Q: The target is a DUF302 domain-containing protein from Cyanobacteriota, with this sequence: MYYFSKTIPVDFDRAVDLVKDALKQEGMGVMTEMDLQSAFKHKLDRDFRRYRVLGACHPQVAFDILQIDDKAAVMFPCNVIVQEREAGEVEVSAVDPLAMFLMVHSPKAKEIALYASTMMQRVINHL

The starting minibinder is: MKTIKEQADDLYDEFVEIYGLPTDDLDEYFELLREFLREHPDLDPDVLKAFISKATEEYEEAQQ

In silico complex, binder last:
């Protein structure tokens, strides 16, 4: 599966804060943030559930992979999404970097991607 | 007290005992490493990094 996922029994805003804290514990910062509910309302006049896309980056991991594959940034940032399933029930999903780099056939790129994959799994597990 | 390298070497020996020597399929090998690491969710980050590095070197050496 190309993602890790967990449903947690908190409100949406609390879930976003917990995700940002879990990412920080793994040395990752949130570089981008998209509010898809607001975006779909503004662009399409369509109602949508609360859905946030957080673009996370570990600076050293990003630097290291770019030394091996100078086009790797087309896959950056590693997204973590937060979506409200029901009131007080929120699903958090994080991309698996090993799956992101499935098509990159370099042992060194796989090494870095596997390390990043374990970081993202810990982010999800600690929620 | 074991060093980071000794801990990584011990983990690699455990991995080989369970899954065998490196395959010639890069994607399969790294999927096995991920499966193995799922059973070790609380590794010291330095040990984890050293283990993955060692496993990658062993794969590369096996392909020569």
């Amino acid at each position: 599966m190309y993602y890790f996922s967990k449903t947690i029994p908190v409100d949406f805003d609390r879930a976003v804060d917990l995700v940002k804290d879990a990412l920080k514990q793994e040395g990752m910062g949130v570089m981008t943030e998209m509010d898809l509910q607001s975006a779909f309302k503004h662009k399409l006049d369509r109602d949508f559930r609360r859905y946030r896309v957080l673009g996370a980056c570990h600076p050293q991991v990003a630097f290291d992979i770019l030394q091996i594959d100078d086009k790797a940034a087309v896959m950056f940032p590693c997204n973590v999404i937060v979506q409200e399933r029901e009131a007080g029930e929120v699903e958090v999903s994080a991309v698996d970097p090993l799956a992101m780099f499935l098509m990159v056939h370099s042992p060194k790129a796989k090494e870095i991607a596997l390390y990043a994959s374990t970081m993202m799994q810990r982010v999800i597990n600690h929620l | 007290m074991k060093t980071i390298k000794e801990q990584a070497d011990d983990l690699y020996d455990e991995f080989v005992e369970i899954y065998g020597l490196p395959t010639d399929d890069l994607d399969e090998y790294f999927e096995l490493l991920r499966e193995f690491l799922r059973e070790h969710p609380d590794l010291d980050p330095d040990v984890l990094k050293a283990f993955i590095s060692k496993a990658t070197e062993e794969y590369e050496e096996a392909q020569q």

A: Every structure and effect described here comes from a computed prediction of the interface, and none is measured.

Q: What does L48E+S53N do in the binder's third helix?

A: It scores level with the starting design, which remains the current lead. The binder's Leu48 lies against the target's Tyr115 and Thr118. Glu48 gives up Tyr115 but forms a hydrogen bond to Thr118 and a salt bridge with the target's Arg122, while Asn53 adds a hydrogen bond to the target's Glu111. The polar gains may simply offset the lost hydrophobic contact.

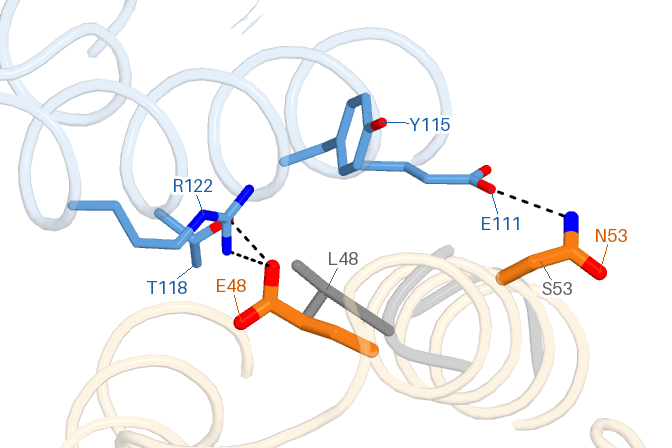
L48E+S53N beside the target's Glu111, Tyr115, Thr118 and Arg122, with old side chains in gray, new ones in orange and target residues in blue. Throughout, dashed lines are the polar contacts of just the one model drawn; the discussion ignores those that don't recur across predictions.

Q: And P45F+E60H, in the same helix?

A: That variant scores far below the current lead, and the model cannot place it on the target with confidence. The binder's Pro45 has no consistent target contact, while its Glu60 touches the target's Pro107 and pairs with Lys108. Losing that charge pair could matter, as could replacing a proline that may help start the helix, but the two swaps can't be separated.

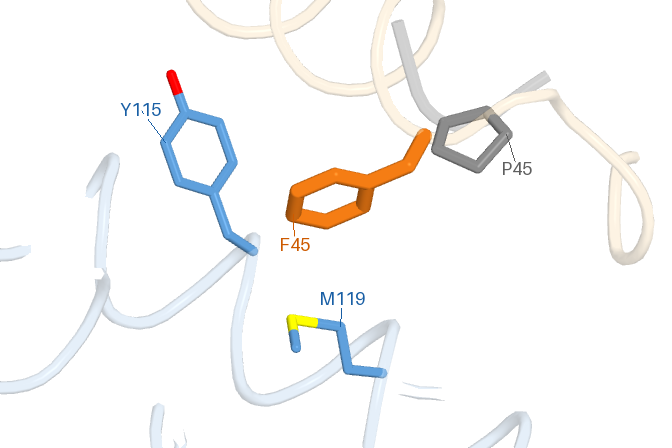
P45F with the target's Tyr115 and Met119.

Q: What happens with L26E, in the second helix?

A: It scores above the current lead and takes its place. Like the leucine, the binder's Glu26 rests against the target's His105, Ser106, Pro107 and Lys110. Its carboxylate also accepts a hydrogen bond from the Ser106 backbone and forms a salt bridge with Lys110, which probably explains the gain. Nearby, the binder's Phe30 shifts from the target's Glu111 and Leu114 toward Pro107, and the binder's Glu31 reaches the target's Leu102.

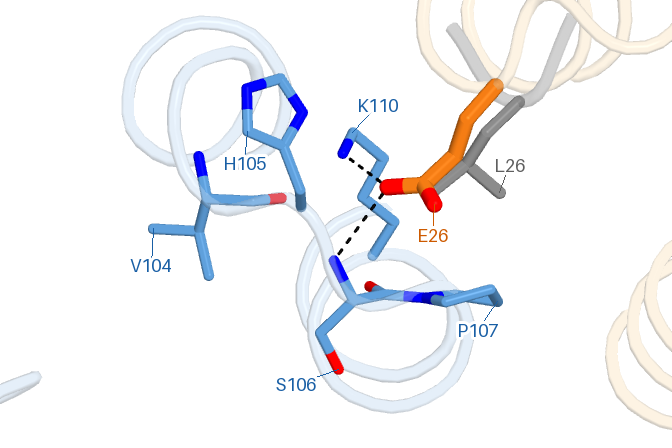
L26E with the target's Val104, His105, Ser106, Pro107 and Lys110.

Q: How does I52F fare?

A: It falls far below the current lead, with no reliable binding arrangement predicted. The binder's Ile52 fits against Glu111, Leu114 and Tyr115 on a target helix. Phenylalanine is also hydrophobic, but its rigid ring is probably too bulky for that space.

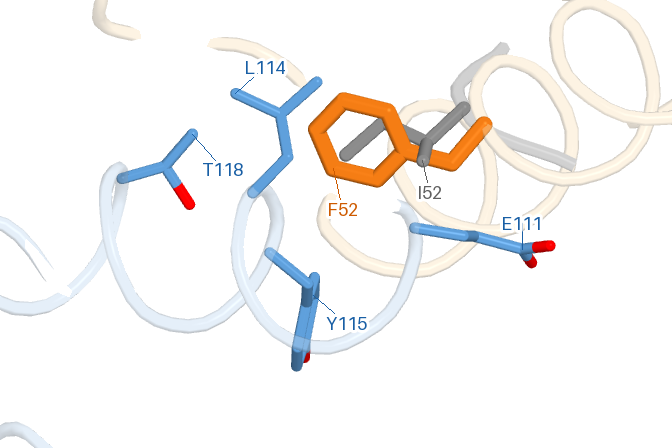
I52F with the target's Glu111, Leu114, Tyr115 and Thr118.

Q: What about R38H, in the second helix?

A: It scores about the same, so the current lead stays. The binder's Arg38 touches the target's Gln121, and histidine keeps that contact while adding a hydrogen bond. A new hydrogen bond may be worth little when both partners could just as well bond to water.

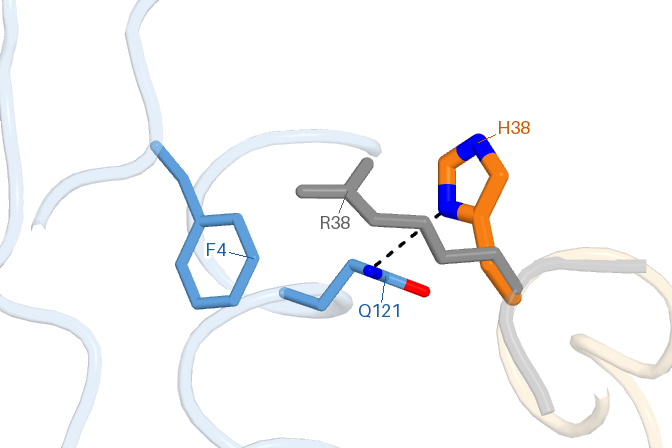
R38H with the target's Phe4 and Gln121.

Q: How does E26R+R34S compare?

A: The pair lands far below the current lead. The binder's Arg26 hydrogen-bonds to the target's His105, but loses the Ser106 backbone bond and the Lys110 salt bridge, and brings a positive charge near that lysine. The binder's Arg34 pairs with the target's Asp96 and lies across Leu98 and Leu114, whereas the short serine loses the pairing and only grazes those leucines. Either swap could account for the drop.

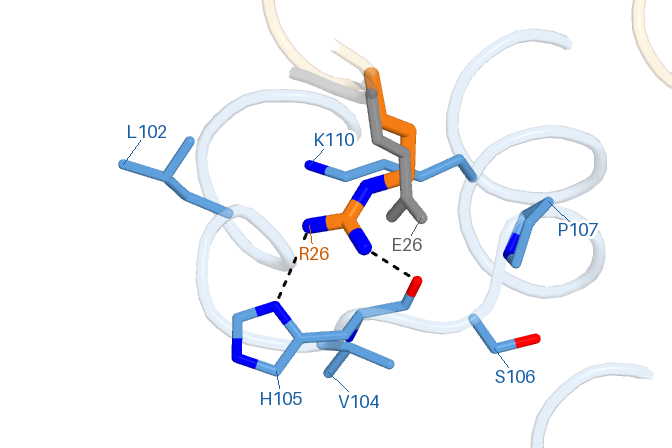
E26R with the target's Leu102, His105, Ser106, Pro107 and Lys110.

Q: What comes of D27G+S53R, one swap in each of those helices?

A: This variant scores above the current lead, and both swaps carry forward. The binder's Ser53 hardly reaches the target's Glu111, but the longer, positive arginine forms a salt bridge with it. Glycine at binder position 27 gives up the aspartate's salt bridge with the target's Lys110 and most of its contact with Leu102. That loss may be affordable because Glu26 already pairs with Lys110, though neither swap can be credited alone.

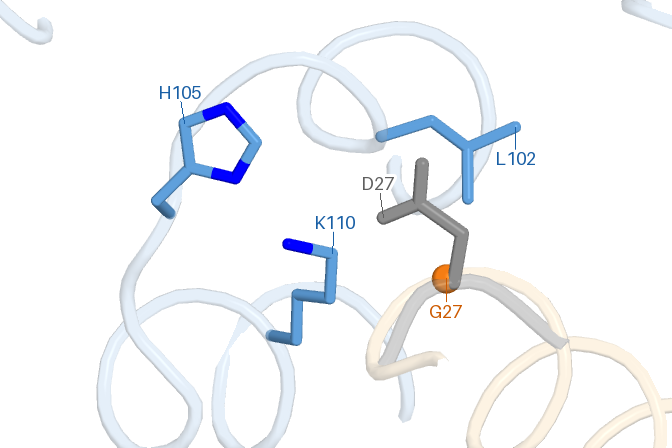
D27G with the target's Leu102, His105 and Lys110.

Q: What if E26L puts the original leucine back?

A: The variant scores far below the current lead. Leucine touches the same four target residues, but can make neither the Ser106 backbone bond nor the Lys110 salt bridge. The binder's Glu31 also loses the target's Leu102, and its Glu60 loses the salt bridge with Lys108. With Asp27 already gone, neither position offers Lys110 an acidic partner, which may be why the drop is so large.

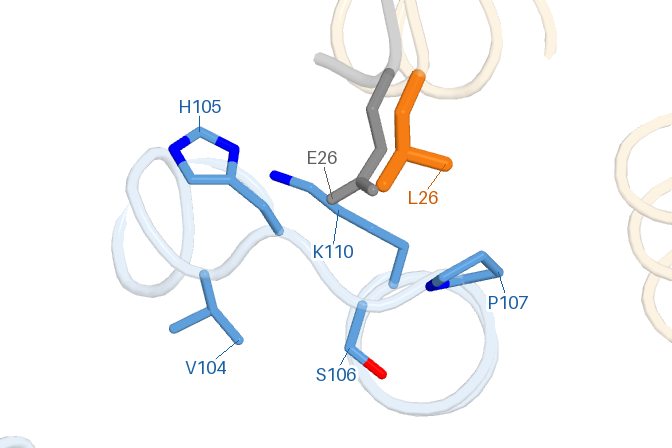
E26L with the target's Val104, His105, Ser106, Pro107 and Lys110.

Q: Where does R34Q come out?

A: Above the current lead, so it becomes the new one. The binder's Gln34 keeps the arginine's contacts with the target's Leu98 and Leu114, and trades the Asp96 salt bridge for a hydrogen bond. The contacts don't fully explain the gain, but a neutral side chain may sit more comfortably beside two leucines. It also suggests that the earlier serine variant suffered from something other than losing this salt bridge.

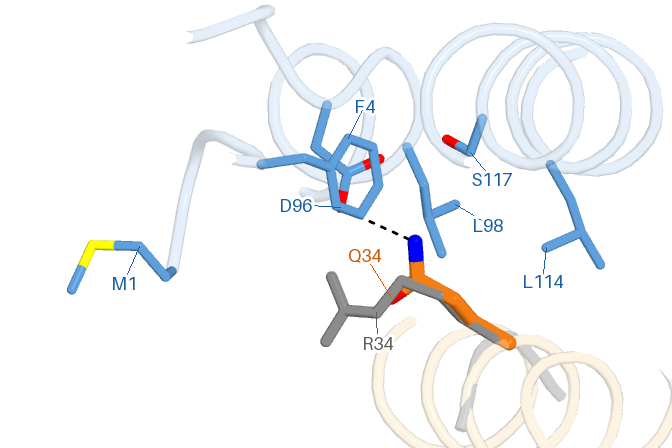
R34Q with the target's Asp96, Leu98, Leu114 and Ser117.

Q: What is the effect of E26Q+Y59L?

A: Together they score below the current lead. The binder's Gln26 hydrogen-bonds to the target's Lys110, but lacks the salt bridge and loses His105 and Ser106, including the backbone bond. The binder's Leu59 still touches the target's Pro107, as the tyrosine does. The result fits a preference for a negative charge at position 26, although losing the aromatic ring at 59 may contribute.

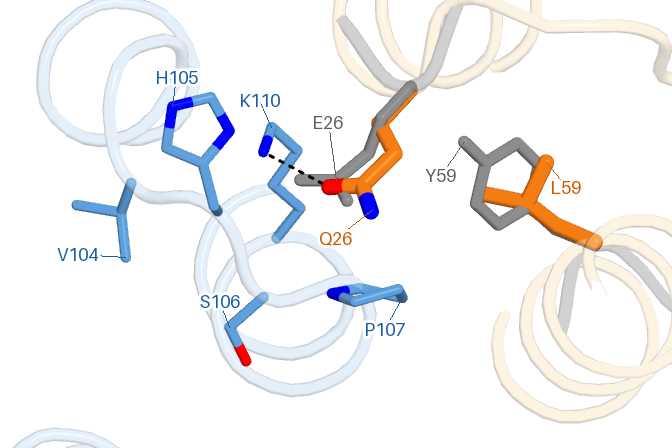
E26Q+Y59L with the target's His105, Ser106, Pro107 and Lys110.

Q: And L33K, in the second helix?

A: It scores far below the current lead, and the predicted placement on the target becomes uncertain. The binder's Leu33 makes a hydrophobic contact with the target's Leu114. Lysine would probably bury a charge there, which is costly and could also disturb the binder's own core.

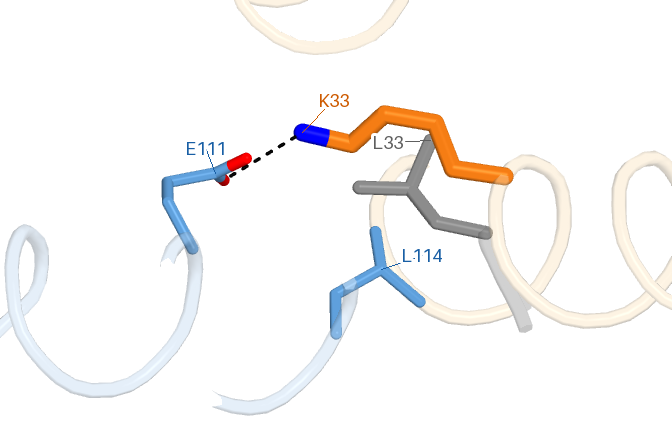
L33K with the target's Glu111 and Leu114.

Q: How does E26L+I52L do?

A: This one comes in below the current lead. The binder's Leu26 again lacks the bonds to the target's Ser106 and Lys110. Its Leu52 keeps the target's Leu114 and Tyr115 but loses Glu111, which gains a hydrogen bond from the binder's Thr56. E26L alone does harm in an earlier lead, so it may explain this drop too, and the effect of I52L remains unclear.

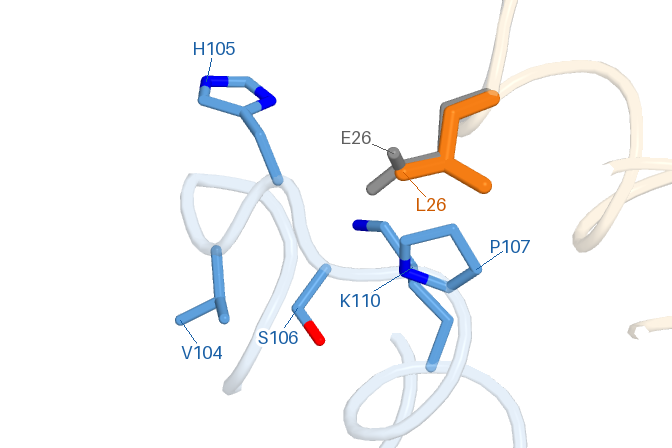
E26L with the target's Val104, His105, Ser106, Pro107 and Lys110.

Q: What does E31L do?

A: It scores on a par with the current lead and is not kept. Both glutamate and leucine at binder position 31 touch the target's Leu102, and the binder's Gln34 picks up a hydrogen bond to the target's Ser117. This position seems fairly indifferent to whether its side chain is charged or hydrophobic.

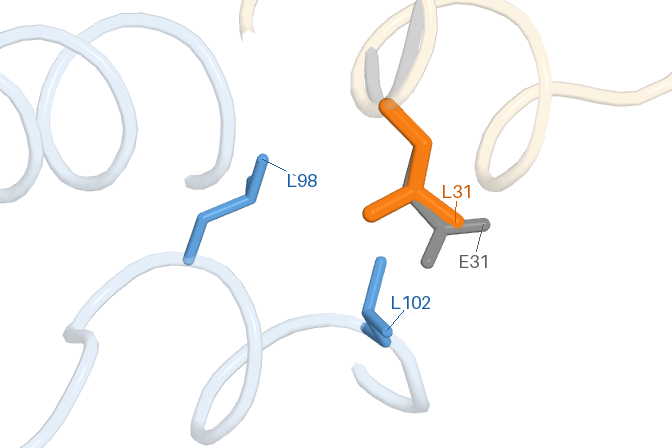
E31L with the target's Leu98 and Leu102.

Q: And its neighbor, with F30L?

A: The swap puts the design far below the current lead and leaves no dependable model of the complex. The binder's Phe30 spans the target's Leu98, Pro107 and Lys110. Leucine is smaller and has no flat ring, so it probably cannot fill that space. Hydrophobicity alone appears insufficient here.

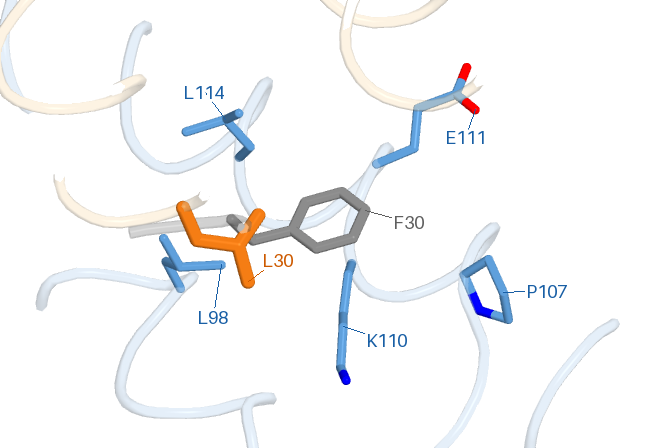
F30L with the target's Leu98, Pro107, Lys110, Glu111 and Leu114.

Q: What about R53L, in the third helix?

A: It scores below the current lead. The binder's Arg53 lies along the target's Glu111 and forms a salt bridge with it, while leucine makes only glancing contact. Since this swap comes alone, it supports the idea that arginine contributes to the earlier gain from D27G+S53R, probably through its reach and charge.

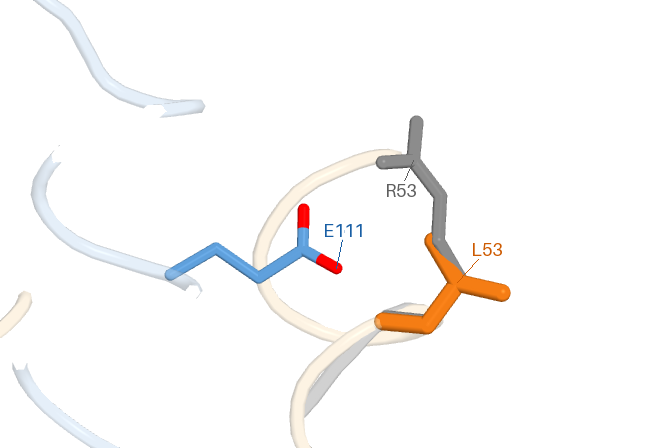
R53L with the target's Glu111.

Q: How does L33V turn out?

A: Valine leaves the variant below the current lead. The binder's Val33 still touches the target's Leu114, so the contacts alone don't explain the drop. Valine is shorter and less favorable in helices, and may fit more loosely. Together with the lysine result, this suggests that the position needs both hydrophobicity and enough length.

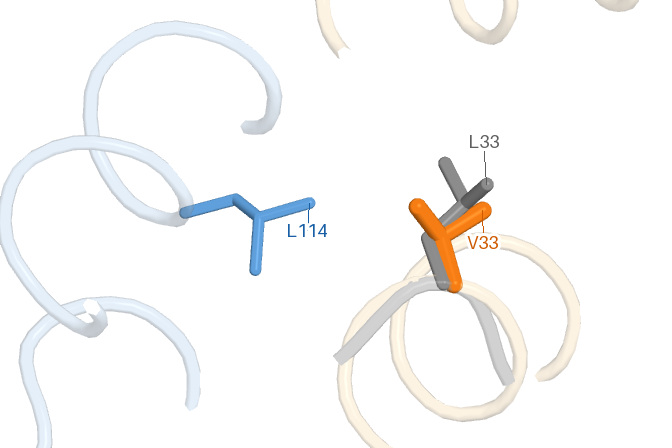
L33V with the target's Leu114.

Q: Which design is best overall?

A: The one carrying L26E+D27G+R34Q+S53R. It scores far above the starting design and its interface is predicted with confidence, though whether it really binds is unknown. Its sequence is: MKTIKEQADDLYDEFVEIYGLPTDDEGEYFELLQEFLREHPDLDPDVLKAFIRKATEEYEEAQQ

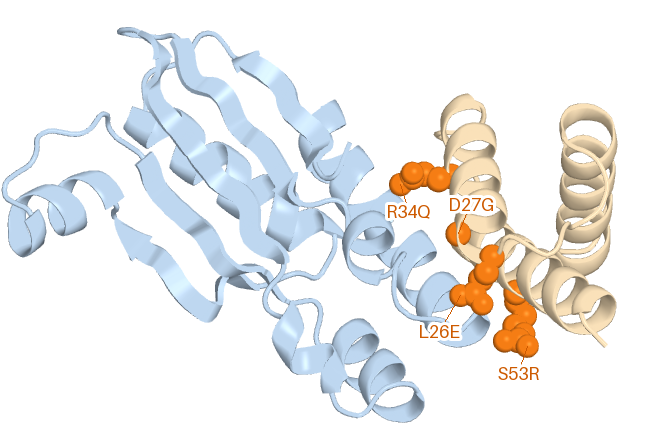
The whole final complex, with the target in pale blue, the binder in pale orange and side chains that differ from the start as orange spheres.

Q: What does this target want from a binder?

A: The predictions favor two helices that present closely fitted hydrophobic side chains to the target's Leu98, Pro107, Leu114 and Tyr115. On the binder, that means an aromatic ring at 30, leucine at 33 and a medium-sized branched residue such as isoleucine at 52. Leu37, Leu48, Lys49, Thr56 and Tyr59 complete the modelled contact surface.

Around that patch, they favor well-placed polar partners. The binder's Glu26 has the clearest support, meeting both the target's Lys110 and its Ser106 backbone. Arg53 pairs with the target's Glu111, and a neutral Gln34 suits the spot between the target's Asp96 and its leucines. The binder's Glu60 pairs with the target's Lys108, though its contribution is not isolated.

The predictions argue against a positive charge or a shorter side chain at binder position 33, a smaller residue at 30, a bulky ring at 52, and leucine at 26 or 53. The swaps at 31 and 38 make little difference, and extra hydrogen bonds or salt bridges do not by themselves ensure better predicted binding.